The target is a DUF5655 domain-containing protein from Pseudomonadota: MGVSGGKAKKAAANSVLTERQQKWFASVEASLERDTGKSIVEWVKIAKKCPETAPRKRAQWFRDKYGLGVNRIAHIVSVAFPGGPSWDEPDALLDQLWKEKDGRAIYEAVVKLVRKEFPEAVIGPRKTFVSFSRKVQFAGILPSKVGKAEIGLPLPVSASKRLEPMKRRPWAEKHSGLLVLYSPKDVDAEVKRLLTLAWAKGA

The starting binder is a nanobody (VHH) of 117 residues: QLQLVESGGGLVQAGGSMRLSCAASGFTDIDIMGWHRQAPGKQRELVAKIRDGITSYDDSVKGRFTISRDNTKNTVYLQMNSLKVEDTAVYYCAARVRVGDFNLGYWGQGTQVTVSS

The site combines a helical surface with an adjoining loop. On the target, one helical stretch presents Q21, W24, F25 and V28, and another runs from N71 to V79 before leading into the loop from P82 to D88. The nanobody lays much of its CDR3 across the helices, while CDR1 reaches target R20, Q21 and W24. In the loop, target W87 sits among side chains from both the CDRs and the framework, including binder I32, H36 and A94.

Residues are numbered sequentially along each chain, without an antibody numbering scheme. All structures here are computed, as is every judgment that a change strengthens, weakens or preserves binding; none is measured. Each candidate is compared with its parent, the best design up to that point.

## Candidate 1: A95V

A95V, near the start of CDR3, ranks higher than the starting design. Binder A95 hydrogen-bonds to target W87 through its backbone, and valine keeps that bond without adding a contact. The contacts therefore do not explain the gain. One possibility is that valine, which is branched and favors extended backbone shapes, steadies the base of CDR3. The change is carried forward.

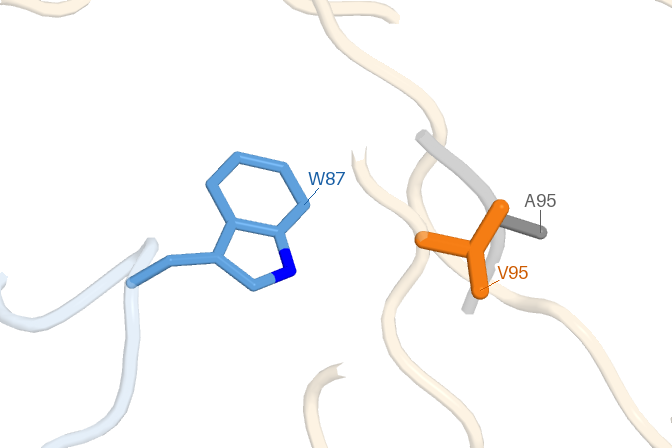
A95V is shown beside target W87, with the old side chain in gray, the new one in orange and the target in blue. Throughout, dashed lines are the polar contacts of just the one model drawn; the text counts only contacts that most of the models share.

## Candidate 2: F27L

With F27L in CDR1, the candidate ranks lower than its parent. Phenylalanine and leucine both only graze target W24. Elsewhere, binder L2 loses its contact with target V28, while binder D101 gains a backbone hydrogen bond to target G83. Since position 27 does so little directly, its ring may serve to support CDR1 and the nearby N-terminus from within the nanobody. F27 stays.

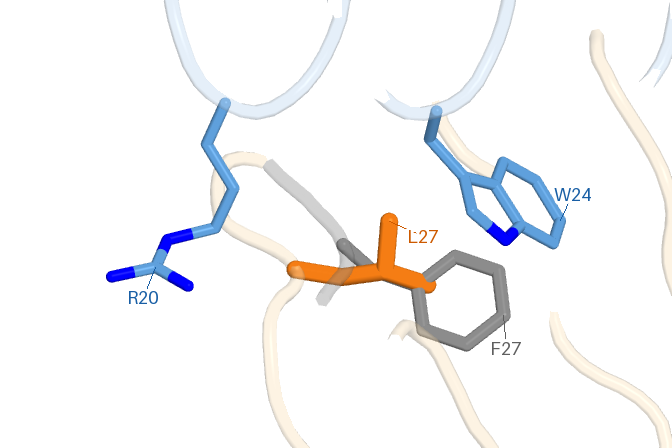
F27L is shown with target R20 and W24, the parent superimposed on the new pose.

## Candidate 3: R51Q

R51Q, in CDR2, leaves the ranking essentially unchanged. Neither arginine nor glutamine makes a consistent contact with the target in this comparison, which probably explains why the positive charge can go at no apparent cost. The parent is kept.

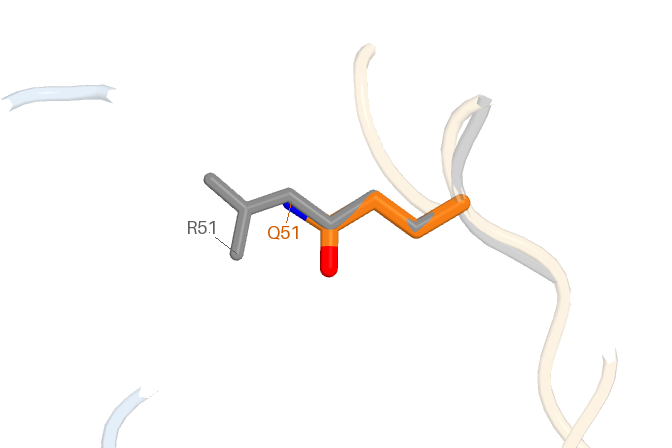
R51Q is shown with the parent superimposed on the new pose and no target residue near enough to draw.

## Candidate 4: R51K

R51K, which keeps the charge at the same position, ranks about level with the parent. Lysine finds no lasting partner on the target either. In CDR3, binder V99 gains contact with target W24 and binder N103 loses its backbone hydrogen bond to target S78, with no evident net effect. Position 51 appears indifferent among these long polar side chains, and arginine remains.

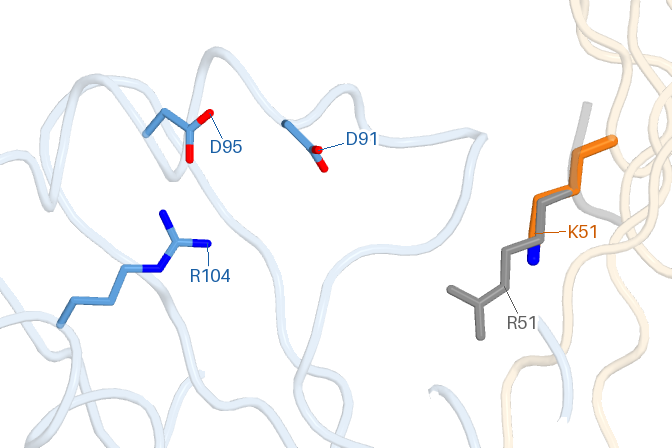
R51K is shown with target D91, D95 and R104.

## Candidate 5: F102I

The CDR3 change F102I ranks about the same as the parent. The ring of binder F102 lies against target F25, V79 and P82, and also meets V3 and A8 near the target's N-terminus. Isoleucine rests on target S78 instead, and binder V99 picks up target W24. That so different a set of contacts does equally well suggests that an aliphatic side chain can stand in for the ring on this largely nonpolar patch. With nothing gained, F102 is retained.

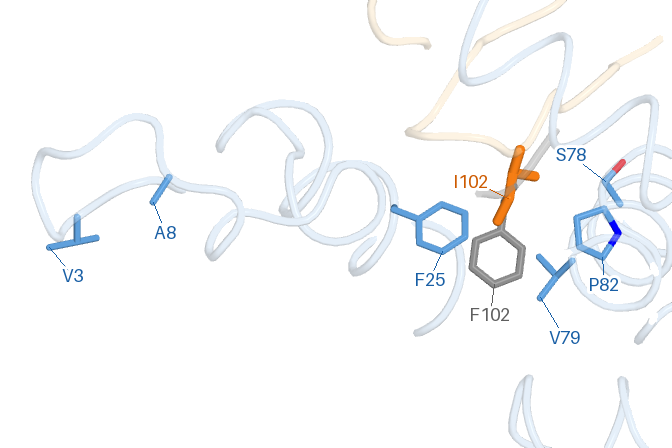
F102I is shown among target V3, A8, F25, S78, V79 and P82.

## Candidate 6: G34M

G34M, at the end of CDR1, ranks lower. Glycine makes only glancing contact with target W87, whereas methionine presses directly against it. In exchange, binder I32 and H36 lose their packing with that tryptophan, and binder V95 loses its backbone hydrogen bond to it. The likely reading is that glycine leaves room for the indole ring, and methionine takes up that room and displaces it. The parent keeps G34.

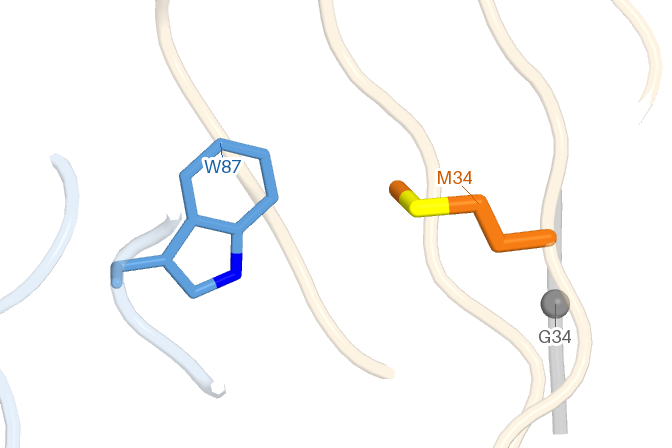
G34M is shown next to target W87.

## Candidate 7: G26V

G26V, at the other end of CDR1, ranks higher. The backbone at binder position 26 hydrogen-bonds to target W24 both before and after, so the differences lie elsewhere. Binder L2 gives up target W24 and gains a backbone hydrogen bond to target N71. Binder Y106 now packs against target H75, and binder F102 reaches target A12.

Valine allows far fewer backbone shapes than glycine, so it may settle CDR1 and the neighboring N-terminus in a more favorable arrangement. The parent is now G26V/A95V.

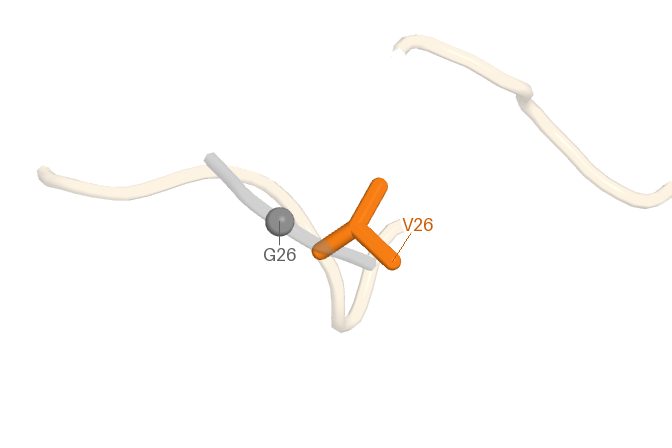
G26V is shown with the previous parent superimposed on the new pose and no target residue close enough to include.

## Candidate 8: R96Y

Making R96Y in CDR3 sends the candidate far lower in the ranking. In the parent, binder R96 lies along target W87 and D88 and forms a salt bridge with D88. Arginine suits this spot, offering a long aliphatic stem to the ring and a positive tip to the carboxylate. The tyrosine variant cannot be placed reliably on the target, so its contacts are unknown. Loss of the charge, the bulk of a rigid ring, or both could be responsible. R96 is kept.

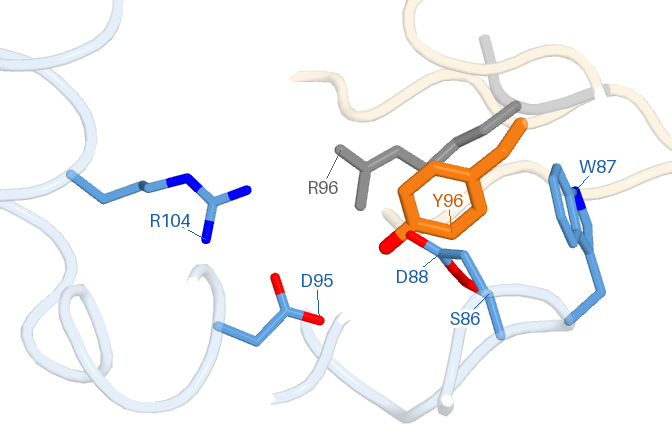
R96Y is shown overlaid on the parent's pose, with target S86, W87, D88, D95 and R104.

## Candidate 9: V95A

V95A, which restores the starting residue, ranks far lower than the parent. Binder V95 makes its backbone hydrogen bond to target W87, but with alanine no dependable complex emerges. Alanine made that same bond in the starting design, so valine's advantage again seems to be structural support for CDR3. The drop is larger than the earlier gain from A95V, perhaps because the design now also carries V26. V95 stays.

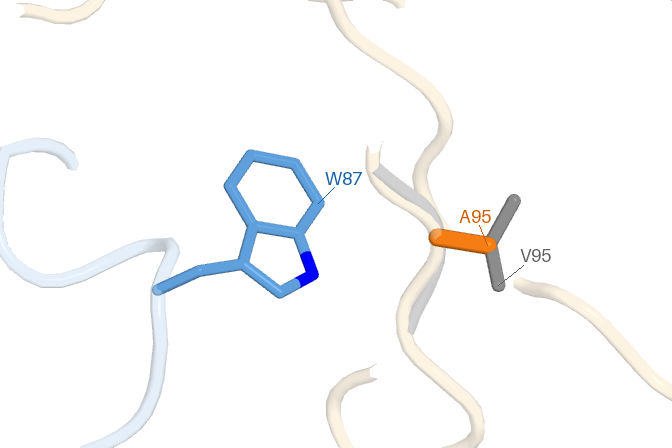
V95A is shown overlaid on the parent's pose, beside target W87.

## Candidate 10: L104S

The candidate carrying L104S in CDR3 ranks higher. Leucine packs against target F25 and S78, while the much smaller serine hydrogen-bonds to target S78 and to the backbone of target A74. The nanobody also shifts on the site. Binder L2 gains contact with target R72, binder R96 with target S86, and binder V97 with target W24.

Binder F102 leaves target A12. Binder R51 loses a salt bridge to target D91 that it has in the parent, but also moves away from the like charge of target R104. A plausible inference is that a small hydroxyl-bearing side chain matches the polar groups on this helix and lets CDR3 seat better than a bulky leucine does. The parent becomes G26V/A95V/L104S.

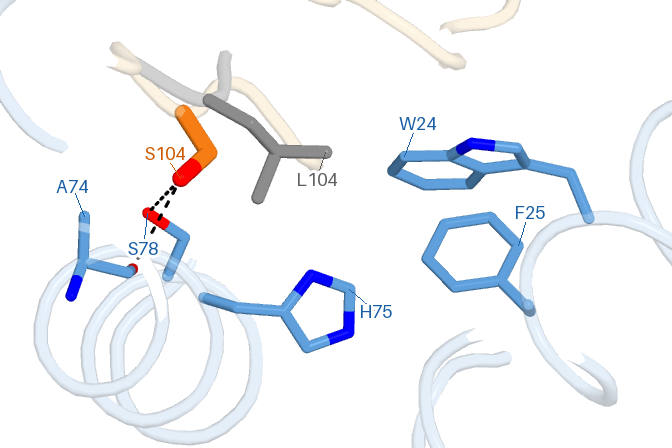
L104S is shown with target W24, F25, A74, H75 and S78.

## Candidate 11: N103Y

N103Y, one position earlier in CDR3, ranks far lower. Binder N103 links the helix and loop of the site, hydrogen-bonding through its own backbone to target S78 and also bonding to the backbone of target G84. The modelled complex with tyrosine is too uncertain to read. A large ring probably cannot fit where the short amide approaches the target's main chain. N103 is retained.

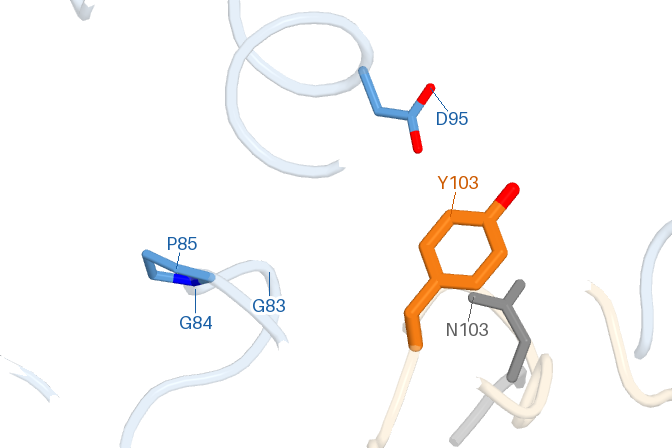
N103Y is shown with target G83, G84, P85 and D95.

## Candidate 12: S104N

S104N ranks lower than the parent. Asparagine keeps the hydrogen bond to the backbone of target A74 and packs against A74 and S78, but the hydrogen bond to S78 is gone. Nearby, binder D101 and N103 lose their bonds to the backbones of target G83 and G84, although binder Q1 gains packing with target S31. The extra bulk seems to ease this part of CDR3 away from the target loop, so polarity alone is apparently insufficient. Serine stays.

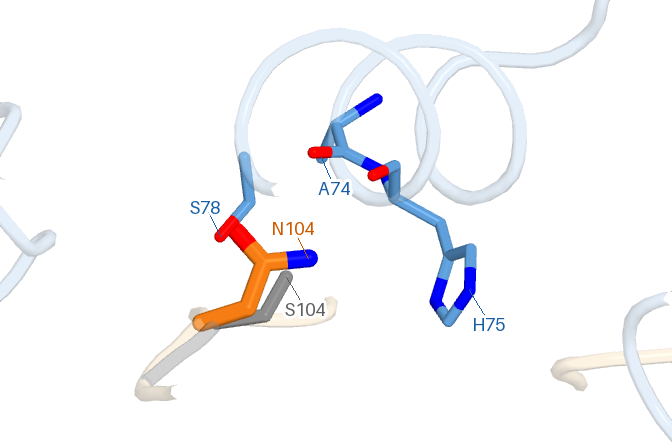
S104N is shown with target A74, H75 and S78, the parent superimposed on the new pose.

## Candidate 13: D101T

The ranking holds steady with D101T in CDR3. Binder D101 meets target G83 through a hydrogen bond between the two backbones, and threonine preserves it. Because that bond uses no side-chain atoms, it makes sense that a change of charge and shape is tolerated. The change is not carried forward.

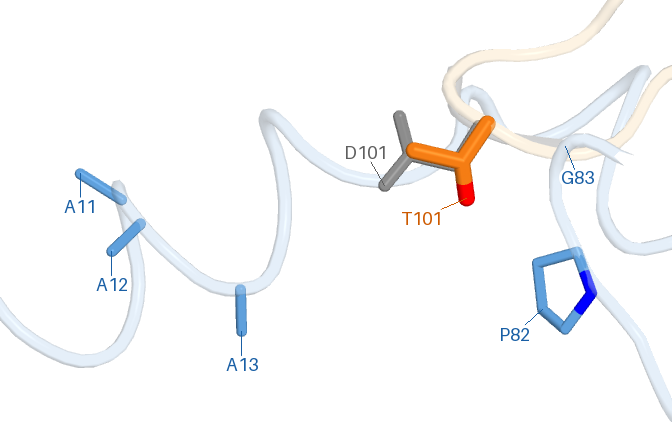
D101T is shown with target A11, A12, A13, P82 and G83.

## Candidate 14: I54R

I54R, in CDR2, ranks on a par with the parent. Neither isoleucine nor arginine engages the target in any sustained way. Even this swap from hydrophobic to charged goes unnoticed, presumably because the position lies outside the interface. The parent keeps I54.

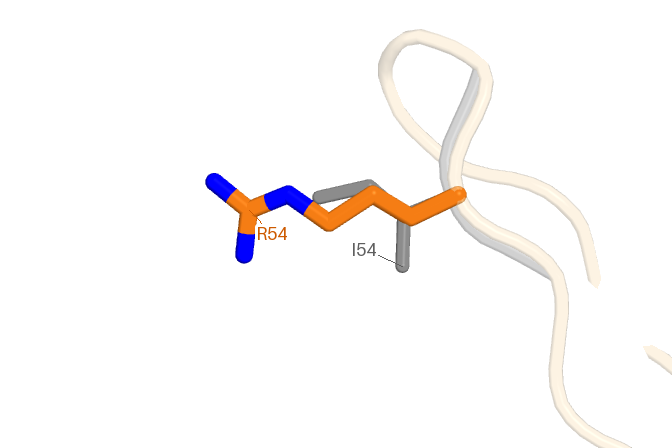
I54R is shown with no target residue near enough to appear.

## Candidate 15: F102E

With F102E in CDR3, the design ranks far lower. In this parent, binder F102 nestles against target W24, F25, H75, S78 and V79, and the glutamate variant yields no trustworthy placement. Burying a carboxylate on that largely nonpolar surface would strip away its water with little compensation. Since isoleucine was tolerated in an earlier parent, the position seems to need hydrophobicity more than aromaticity. F102 remains.

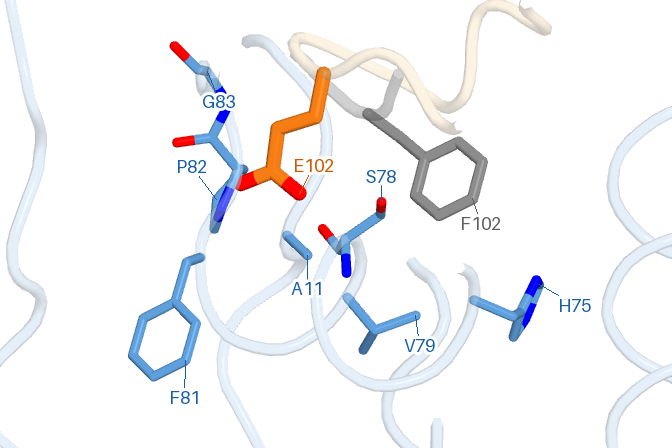
F102E is shown overlaid on the parent's pose, with target A11, H75, S78, V79, F81, P82 and G83.

## Candidate 16: S104V

S104V ranks far lower than the parent. Valine touches target A74 and S78, but its side chain can make neither of serine's hydrogen bonds. Binder D101 also loses its bond to target G83, and binder L2 and V99 lose their packing with target R72 and Q21, respectively. A new salt bridge from binder D29 to target R20 and a backbone hydrogen bond from binder R98 to target Q21 do not make up the difference.

Serine has thus outranked leucine, asparagine and valine, which suggests that the position rewards small size and hydrogen bonding together. S104 is kept.

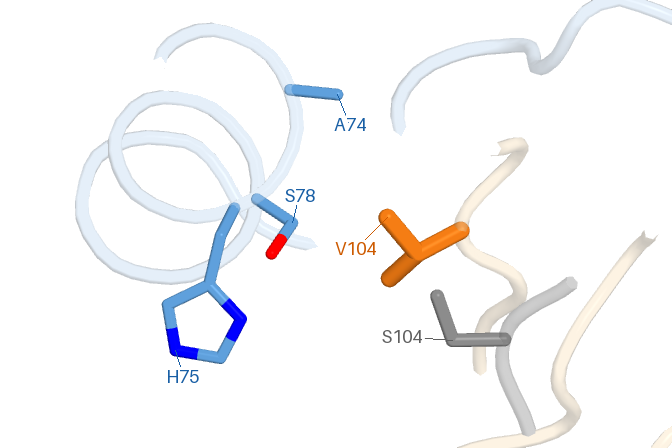
S104V is shown with target A74, H75 and S78.

## Candidate 17: G105D

G105D, late in CDR3, ranks far lower. Binder G105 only brushes target N71, A74 and W87, and with aspartate the complex cannot be modelled with confidence. The glycine sits where the target helix and W87 come together, so there may be no room for a side chain, particularly a charged one. It may also permit a backbone shape that CDR3 needs. G105 stays.

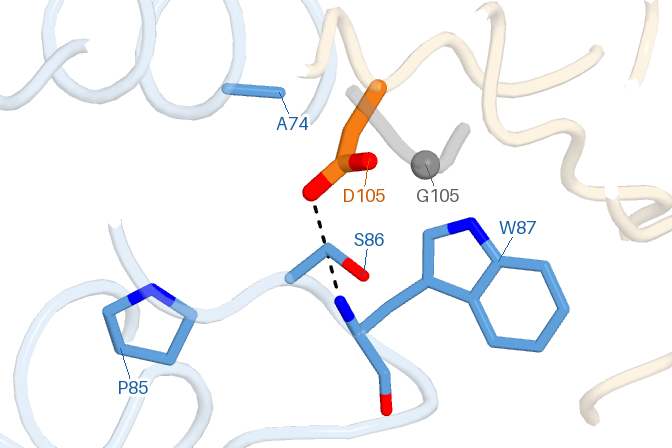
G105D is shown with target A74, P85, S86 and W87.

## The best design

Candidate 10, carrying G26V/A95V/L104S, is the best overall. It ranks far higher than the starting design, and its interface is predicted with confidence.

Its sequence is: QLQLVESGGGLVQAGGSMRLSCAASVFTDIDIMGWHRQAPGKQRELVAKIRDGITSYDDSVKGRFTISRDNTKNTVYLQMNSLKVEDTAVYYCAVRVRVGDFNSGYWGQGTQVTVSS

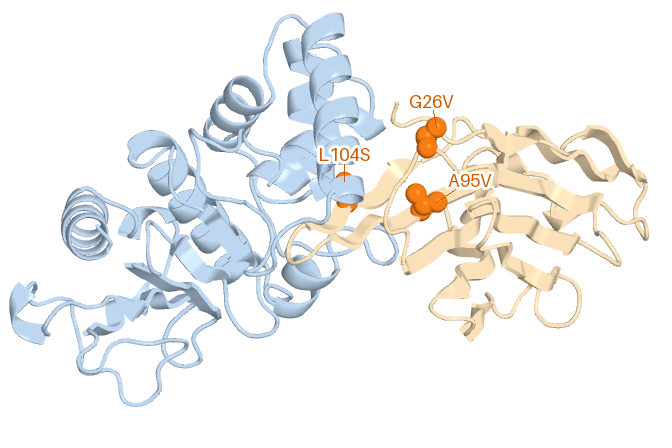
The whole final complex is shown with the target in pale blue, the binder in pale orange and the side chains that differ from the start as orange spheres.

## What this target wants

The predictions favor a binder that covers the nonpolar face of the helices and leaves room for target W87. Binder V97, V99, F102 and Y106 cover the patch around target W24 and F25, with T28 also on W24 and L2 against target V28, N71, R72 and H75. Position 102 does well with a hydrophobic side chain, whether phenylalanine or isoleucine. Binder I32, H36, A94 and R96 surround target W87, and arginine is strongly preferred to tyrosine at 96.

Between these patches, the models favor close hydrogen bonding from binder residues 101, 103 and 104 to target A74, S78, G83 and G84. Among the residues tried, that means asparagine at 103 and serine at 104, while 101 works through its backbone and accepts aspartate or threonine. Valine is favored at binder 26 and 95, probably for shaping the loops. Binder 51 and 54 tolerate the changes tested.

The predictions argue against methionine or aspartate in place of the glycines at binder 34 and 105, respectively, and against leucine at 27, negative charge at 102, a large ring at 103, or a bulkier or nonpolar side chain at 104.